# Designing an antibody against a RidA family protein

Target, a RidA family protein from Epibacterium ulvae: MKISRQQIVAYVSVRFSGGSSGEQTEAVLQIMKQALEGAGSSMEKVVKVTIYVTDAAHFGPVNEVYERYLSALYPVRSLIAVDAWPLPFDVEIDCIAEV

Starting antibody Fv: VH: QVQLVQSGAEVKKPGSSVKVSCKASGGNFNINIIGWVRQAPGQGLEWVGSVLPILDYTNYARKFQGRVTITADKSSNIAYMELTSLRFEDTAVYYCARDDFEGNRIRITPNYYAMAVWGQGTTVTVSS VL: QSALTQPPSASGSPGQSVTISCTGTYNDDGNFNLVSWYQQHAGKVPKLMIFEVSKRPSGVPDRFSGSKSGNTASLTVSGLQAEDEADYYCSSYDSTADEWVFGGGTKLTVL

This is the structural model for those sequences.
């Protein structure tokens, strides 16, 4: 077993407006992947994900897209519905990753 | 460190077009919004539009809608702003500018960014 | 809101403080949280001094500070120095127009 001293953390917070919640999730995850790689990390190094949606009806479409990117890695995940949002988007994804 | 280097000055006739380039070095071109701002002689700053390269997501000021096209070439890390049907009042310095991420914190909001890094400016002169 | 209003000029003596205002039309309570301030010396490119109302980029001295009240943002320059003489622009997002806007600019003179 390797004892890691690598500090995180690429905190990636991505918001995107336009399209369906599934399309927004696709865009957010593509951006998150690129941001992690630019910071010397990767999707495989993600240890925690927090997903915010504006309505619980988005959970299904969002989860379908999310599983294509992260399902095999099993990071700790929180999925949170928020009541009101001042910006025109349905999905925000934050992550914490090792570097 | 991030640098933005723009193409050289242009002299154009009314009714023609100009295409200004903005080459980014350093940072992550694909995920950083590139904004375009102009400044006419003796005047203030005026936002023209922006692009997020990874999505080709563009946003244009209403004043320029229909005359401006902003693009990004991810393979070369160059953003372009093209303005058509040039008028005398389009004489200005045109700047590209982008946000700057600090450390390991990255926040991307396509419609909401700060212009932390500026190109040197490209003077466009429209005259007969 | 479609415009940001700044006073055309402001002045102060070395060592004093000056405050520059930036007022928008109040129709959207959430969007005035993205106010930025830019400094521009004659013949130079603009420089970001303040973003998100009150945050300073690295390398900007803490004598530059930002605040807001309602739909008015303020840039305060304390301990004025000769090199602070420049044009200052506020910028904010106009959610109705879906575009960024700049104020008309304030020429700061150090007496």
């Amino acid at each position: 077993m390797k004892i890691s001293r690598q500090q995180i953390v690429a905190y990636v917070s991505v918001r995107f407006s336009g399209g369906s919640s599934g399309e927004q999730t696709e865009a957010v995850l593509q951006i998150m992947k690129q941001a992690l790689e630019g910071a010397g990390s990767s999707m495989e190094k993600v240890v925690k994900v927090t997903i915010y949606v504006t309505d619980a009806a988005h959970f299904g479409p969002v989860n379908e897209v999310y599983e294509r990117y992260l399902s095999a890695l099993y990071p700790v995940r929180s999925l949170i519905a928020v009541d009101a949002w001042p910006l025109p988007f349905d999905v925000e994804i934050d992550c914490i990753a090792e570097v | 460190q991030v640098q933005l280097v723009q193409s050289g000055a242009e002299v154009k006739k009314p009714g023609s077009s100009v295409k200004v380039s903005c080459k980014a070095s350093g940072g992550n071109f694909n995920i950083n919004i590139i904004g375009w701002v102009r400044q006419a002689p003796g005047q203030g700053l005026e936002w023209v539009g922006s692009v997020l390269p990874i999505l080709d997501y563009t946003n244009y000021a209403r004043k320029f809608q229909g005359r401006v096209t902003i693009t990004a070439d991810k393979s070369s890390n160059i953003a372009y702003m093209e303005l058509t049907s040039l008028r005398f009042e389009d004489t200005a310095v045109y700047y590209c500018a982008r946000d700057d991420f600090e450390g390991n914190r990255i926040r991307i909001t396509p419609n909401y960014y700060a212009m932390a890094v500026w190109g040197q400016g490209t003077t466009v002169t429209v005259s007969s | 809101q479609s415009a940001l209003t700044q006073p055309p000029s402001a002045s102060g003596s070395p060592g004093q403080s000056v405050t520059i205002s930036c007022t928008g039309t109040y129709n959207d309570d959430g969007n005035f949280n993205l106010v930025s301030w830019y400094q521009q010396h004659a013949g130079k490119v603009p420089k970001l001094m303040i973003f998100e109302v009150s945050k300073r980029p690295s390398g900007v001295p803490d004598r530059f500070s930002g605040s807001k009240s309602g739909n008015t943002a303020s840039l305060t320059v304390s301990g004025l120095q000769a090199e602070d003489e420049a044009d200052y622009y506020c910028s904010s997002y106009d959610s109705t127009a879906d575009e960024w806007v700049f104020g008309g600019g304030t020429k700061l003179t150090v007496l």

The site spans a target strand (V9 to R15), the loop after it (F16, S17) and a helix (A27 to A39). Initially, CDR-H3 pairs with the strand backbone, while CDR-H1 and CDR-H2 cover the helix and F16.

H: and L: mark the antibody's heavy and light chains, numbered sequentially; unprefixed residues are the target's. Each mutant is compared with the parent, the best design so far. All structures and binding changes are computed, and none is confirmed by measurement.

## 1. Position H:111

What does N to R at position H:111, in CDR-H3, do?

Result: The mutant is inferior by the score. The asparagine only grazes S17, and with arginine the complex cannot be modelled reliably, so contacts offer no explanation.

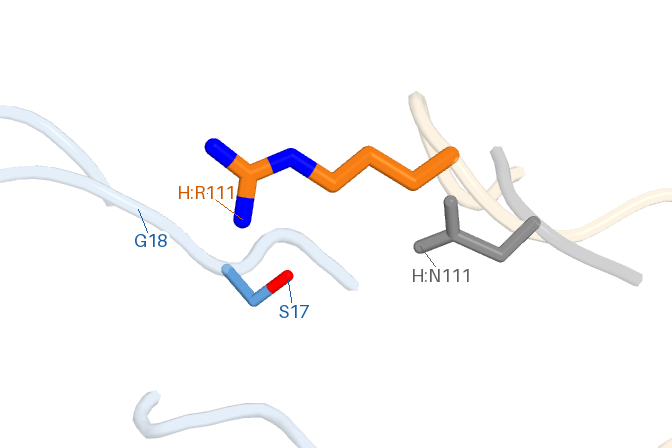
N to R at H:111 near S17 and G18, with the old side chain gray, the new orange and target residues blue. In every panel, a dashed line is a polar contact in that particular model; only those that persist from model to model count as bonds in the text.

## 2. Position H:109

How does T to D at position H:109, in CDR-H3, fare?

Result: It is predicted to boost binding, and becomes the parent. Both side chains lie against R15, but aspartate's negative charge plausibly suits arginine better. H:N104 also gains contact with Y11 and a hydrogen bond to the V9 backbone.

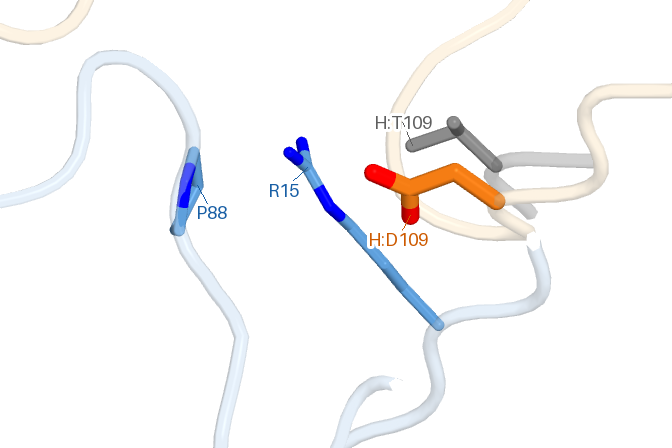
T to D at H:109, with R15 and P88.

## 3. Positions H:54, H:110, L:29 and L:53

What follows from I to V at position H:54, P to V at H:110, D to V at L:29 and V to A at L:53?

Result: Together they are predicted to impair binding. In CDR-H2, H:V54 keeps Q34 but loses I31, while H:V110 gives up proline's contact with F16. Neither light-chain position touches the target steadily. Lost nonpolar contact may matter, but no mutation is isolated.

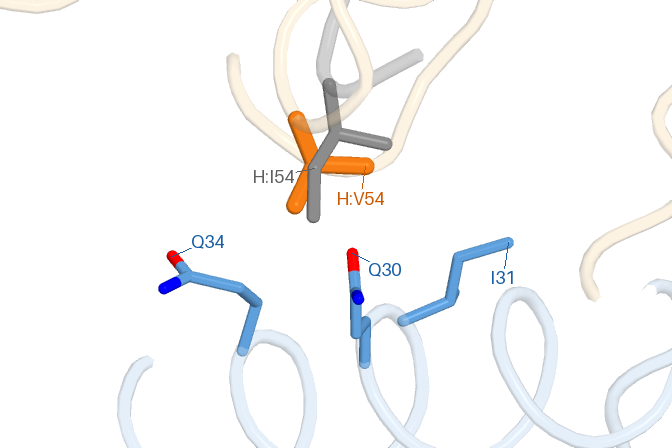
I to V at H:54, with Q30, I31 and Q34.

## 4. Positions H:31 and H:107

What about I to F at position H:31 with R to V at H:107?

Result: The pair is predicted to be severely damaging. No dependable complex emerges. In the parent, H:I31 of CDR-H1 rests against Q34 and A35, where a ring may not fit. Valine removes a like charge near R15, but also H:R107's hydrogen bond to S13.

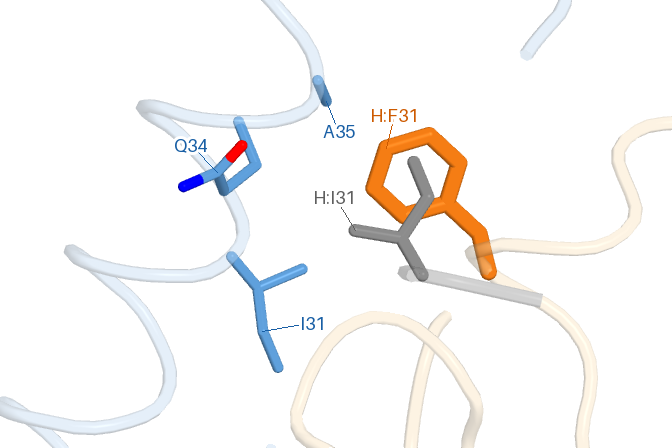
I to F at H:31, with I31, Q34 and A35.

## 5. Positions H:110 and H:111

What happens with P to S at position H:110 and N to R at H:111?

Result: This mutant is superior by the score and is carried forward. Unlike proline, serine has a backbone NH to donate, and H:S110 pairs with the R15 backbone. It also hydrogen-bonds to S17 and retains F16. H:R111 keeps this parent's hydrogen bond to S17 and lies against it. Since arginine alone fared worse earlier, its effect probably depends on its neighbors.

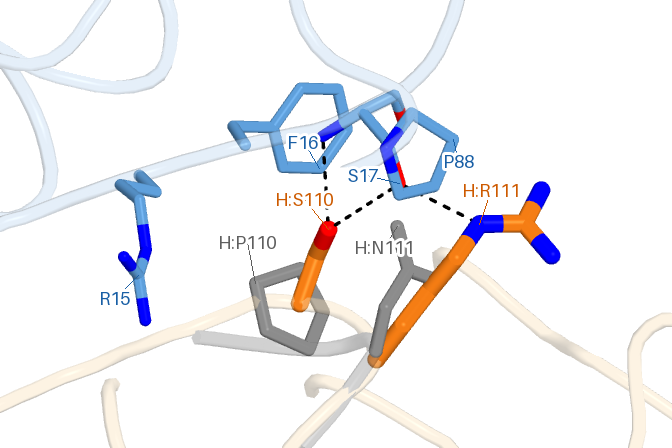
P to S at H:110 and N to R at H:111, with R15, F16, S17 and P88.

## 6. Positions H:31 and H:108

How do I to F at position H:31 and I to L at H:108 fare?

Result: They are predicted to diminish binding sharply, and the binding geometry is uncertain. Both isoleucines touch target I31, and H:I108 also contacts V14 and pairs with the strand. Phenylalanine at H:31 is again suspect, though never tested alone.

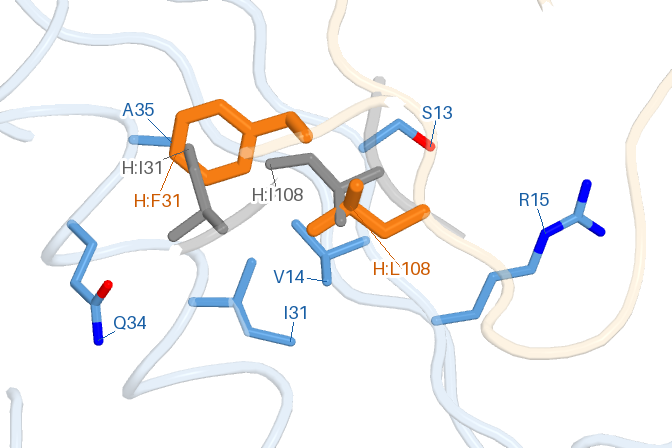
I to L at H:108 and I to F at H:31, with S13 to R15, I31, Q34 and A35.

## 7. Position H:110

What does S to V at position H:110 do?

Result: The mutation is predicted to impair binding. Valine still touches F16, but the hydrogen bonds to R15 and S17 disappear. It lacks a hydroxyl, and its branching may hinder backbone pairing.

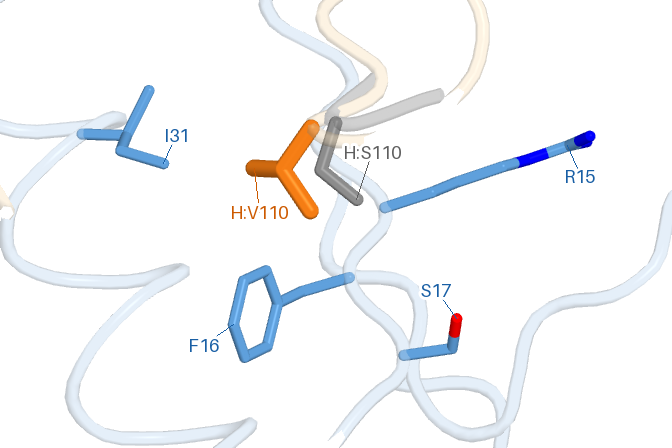
S to V at H:110, with R15, F16, S17 and I31.

## 8. Position H:109

What is the effect of D to A at position H:109?

Result: The mutant is far inferior by the score. In this parent, aspartate forms a salt bridge with R15. Alanine cannot, and offers little surface instead, which may explain why no reliable complex is found.

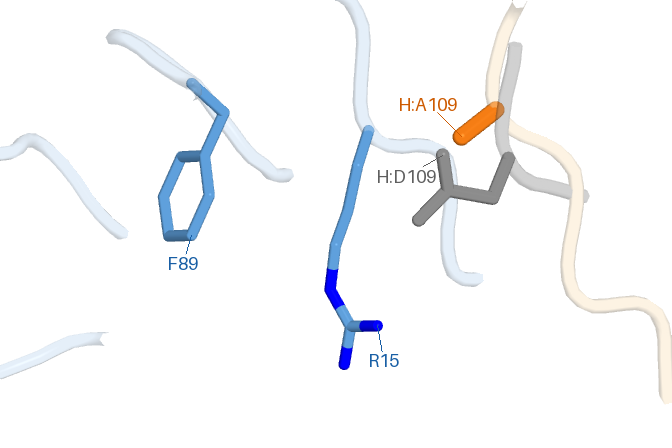
D to A at H:109, with R15 and F89.

## 9. Positions H:54, H:105, H:107 and H:109

What comes of I to F at position H:54, R to A at H:105, R to E at H:107 and D to W at H:109?

Result: The combination is predicted to be damaging. H:F54 loses I31, H:A105 hardly reaches Y11, and H:E107 merely brushes Y11 and S13. Tryptophan touches R15 and L87 and hydrogen-bonds to S17, but the salt bridge is gone. These losses apparently outweigh removing a positive charge near R15.

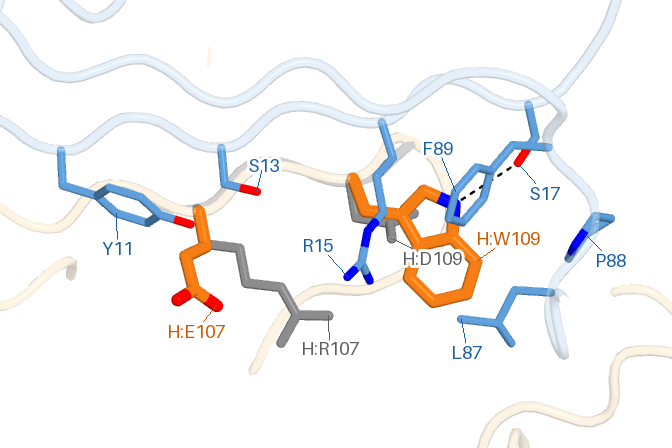
D to W at H:109 and R to E at H:107, with Y11, S13, R15, S17 and L87.

## 10. Positions H:54, H:107, H:108 and L:32

What about I to V at position H:54, R to K at H:107, I to F at H:108 and F to H at L:32?

Result: The set is predicted to be advantageous, and becomes the parent. H:F108 preserves backbone pairing with S13 and R15, and its larger ring may better fill the space between V14 and I31. H:V54 retains only Q34, while H:L52 gains I31 and H:L55 gains Q30. H:K107 remains a like charge near R15, and L:32 has no steady contact either way. Credit cannot be assigned to one mutation.

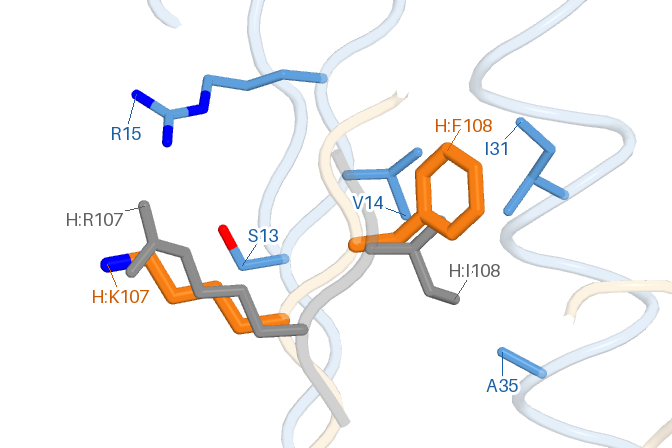
I to F at H:108 and R to K at H:107, with S13 to R15, I31 and A35.

## 11. Positions H:108, H:111, H:112 and L:34

How do F to E at position H:108, R to K at H:111, Y to S at H:112 and L to V at L:34 fare?

Result: They are predicted to impair binding greatly, leaving the antibody's placement unresolved. Putting a charge against nonpolar V14 and I31 is a likely cause. H:R111's bond to S17 and H:Y112's contact with P88 are also at stake, whereas L:L34 only skims L87.

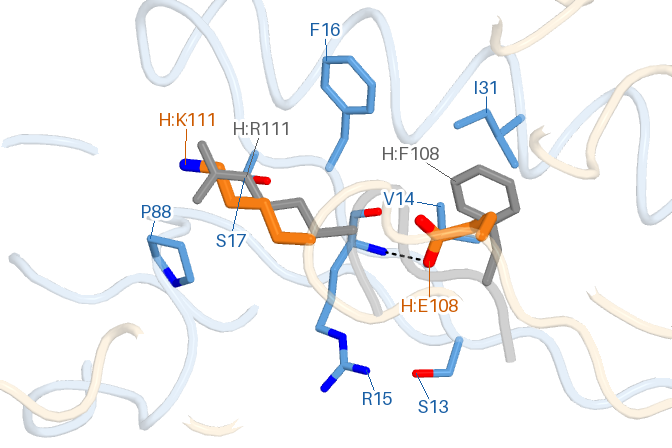
F to E at H:108 and R to K at H:111, with S13 to S17, I31 and P88.

## 12. Positions H:104, H:106, H:111 and L:95

What follows from N to R at position H:104, I to Q at H:106, R to V at H:111 and S to E at L:95?

Result: By the score, this mutant is much inferior, and its complex is uncertain. In the parent, H:N104 and H:I106 pair with the strand, and L:S95 makes no steady contact. Polar glutamine may suit V12 and A35 poorly, and valine lacks arginine's polar group for S17.

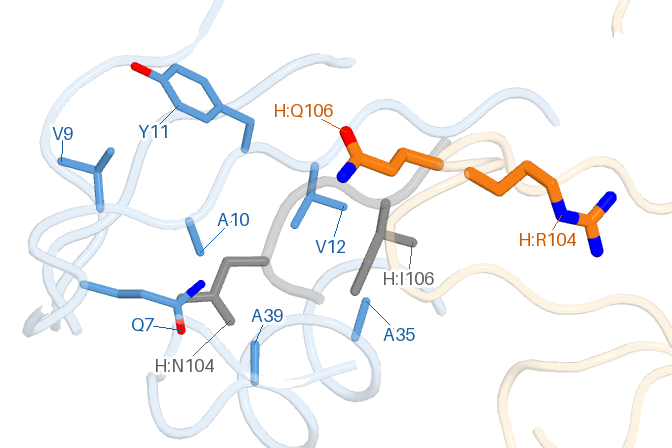
N to R at H:104 and I to Q at H:106, overlaid on the parent's pose, with Q7, V9 to V12, A35 and A39.

## 13. Position H:34

What does I to F at position H:34, in CDR-H1, do?

Result: It is predicted to diminish binding. Neither side chain contacts the target steadily, so any effect is presumably indirect, perhaps through loop support.

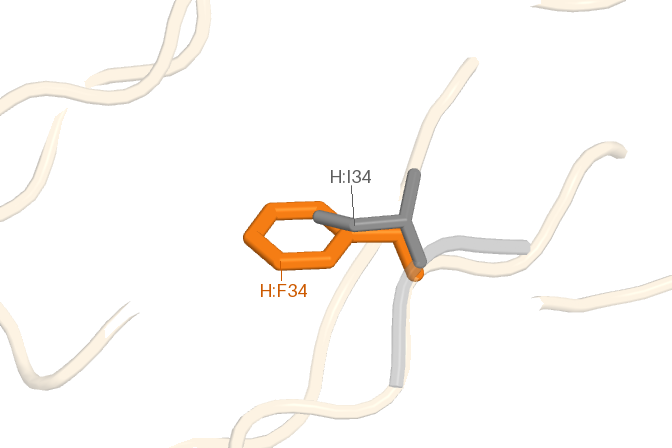
I to F at H:34, with no target residue close enough to draw.

## 14. Positions H:55, H:105, H:108 and H:109

What happens with L to N at position H:55, R to Y at H:105, F to I at H:108 and D to L at H:109?

Result: These mutations are predicted to be highly damaging. No trustworthy complex is obtained. Polar asparagine replaces a leucine covering F16, A27, Q30 and I31, and H:L109 cannot form the salt bridge. The changes facing Y11 and V14 may also contribute.

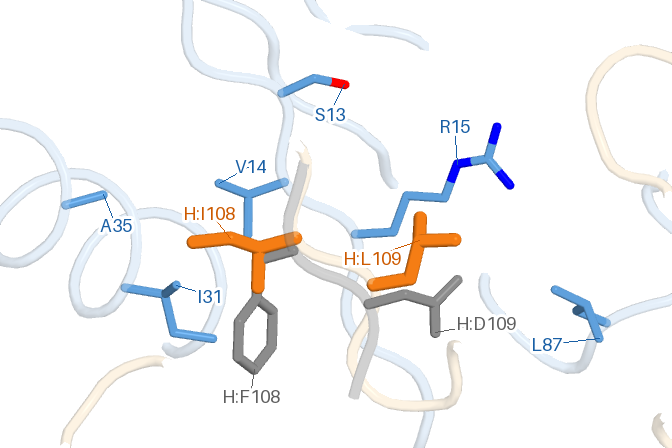
F to I at H:108 and D to L at H:109, with S13 to R15, I31, A35 and L87.

## 15. Position H:109

How does D to F at position H:109 fare?

Result: The mutant is inferior by the score. The ring lies along S13, V14 and R15, but the salt bridge goes, as do H:I106's contact with V12 and some contact with I31. Extra surface apparently does not replace charge pairing.

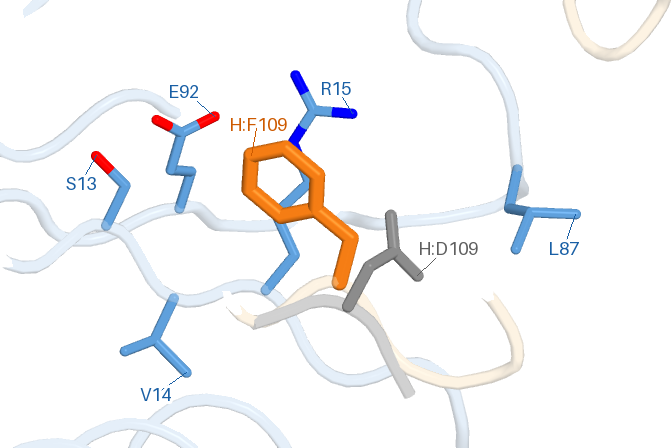
D to F at H:109, with S13 to R15, L87 and E92.

## 16. Positions H:31 and H:114

What about I to V at position H:31 with A to V at H:114?

Result: The pair is predicted to diminish binding greatly. H:V31 keeps isoleucine's partners, I31, Q34 and A35, and H:114 has no steady contact before or after. H:L52 loses F16, but the contacts hardly explain so large a drop.

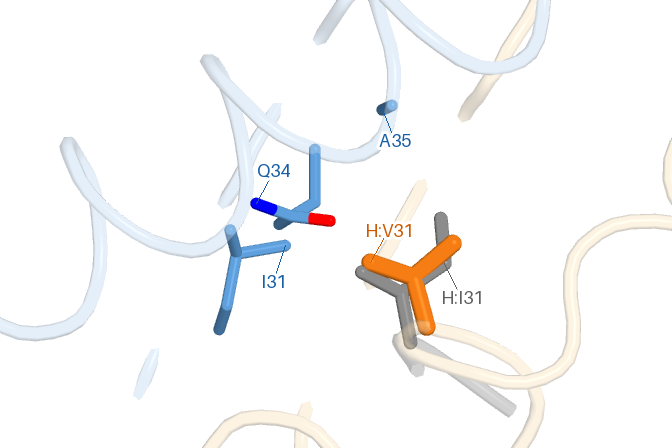
I to V at H:31, with I31, Q34 and A35.

## 17. Positions H:105 and H:109

What comes of R to N at position H:105 and D to E at H:109?

Result: This is predicted to impair binding. Asparagine scarcely reaches Y11, and glutamate only brushes R15, L87 and F89, with no salt bridge. Side-chain length may matter alongside charge, though the mutations are not separated.

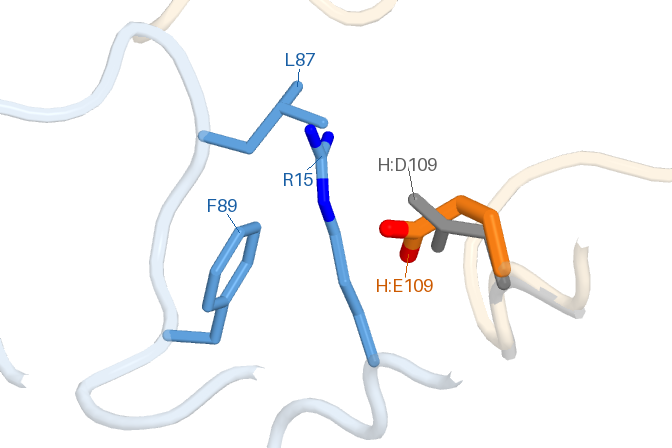
D to E at H:109, with R15, L87 and F89.

## 18. Position H:109

What does D to K at position H:109 do?

Result: It is predicted to be severely damaging, and the complex cannot be placed reliably. Lysine probably turns attraction to R15 into repulsion.

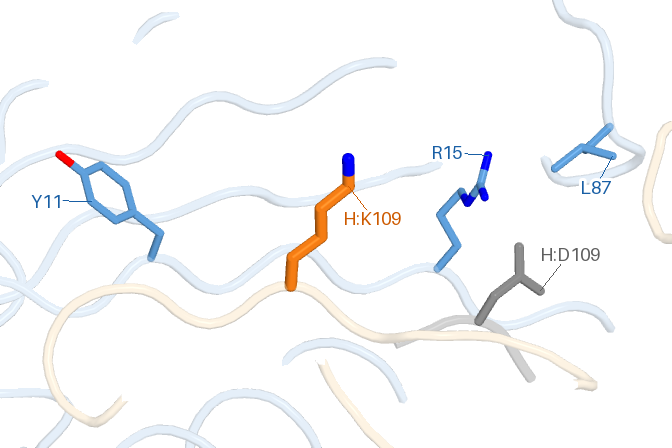
D to K at H:109, overlaid on the parent's pose, with Y11, R15 and L87.

## The best design

Mutant 10, which includes the mutations of mutants 2 and 5, is the best overall. It is far superior to the start by the score, and its predicted interface is moderately confident.

Final sequence: VH: QVQLVQSGAEVKKPGSSVKVSCKASGGNFNINIIGWVRQAPGQGLEWVGSVLPVLDYTNYARKFQGRVTITADKSSNIAYMELTSLRFEDTAVYYCARDDFEGNRIKFDSRYYAMAVWGQGTTVTVSS VL: QSALTQPPSASGSPGQSVTISCTGTYNDDGNHNLVSWYQQHAGKVPKLMIFEVSKRPSGVPDRFSGSKSGNTASLTVSGLQAEDEADYYCSSYDSTADEWVFGGGTKLTVL

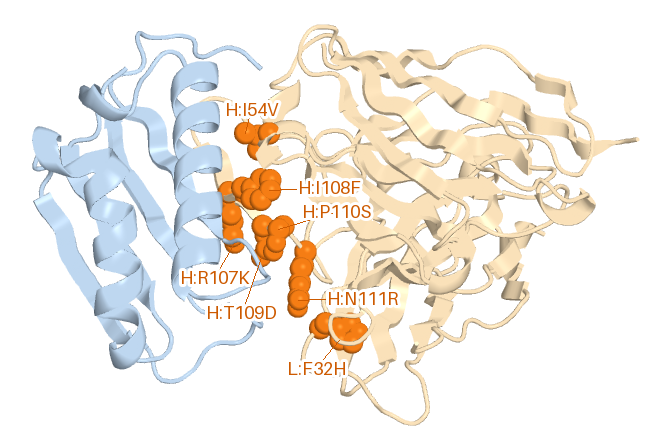
The final complex, with the target pale blue, the antibody pale orange and side chains differing from the start as orange spheres.

## What this target wants

The predictions favor a CDR-H3 that extends the target's sheet, pairing with the backbone from Y11 to R15 through H:104, H:106, H:108 and H:110. The best-supported side chains are aspartate at H:109, facing R15, and serine at H:110, bonding to S17. Arginine at H:111 is favored only in that setting.

They also favor nonpolar cover for V12, V14, F16 and the helix, supplied by H:I106, H:F108, H:I31 and H:L55, although this evidence comes from combined mutations.

The predictions argue against losing or reversing the charge at H:109, and against valine at H:110 or phenylalanine at H:34. More tentatively, they disfavor resizing H:31 and placing polar side chains at H:55, H:106 or H:108.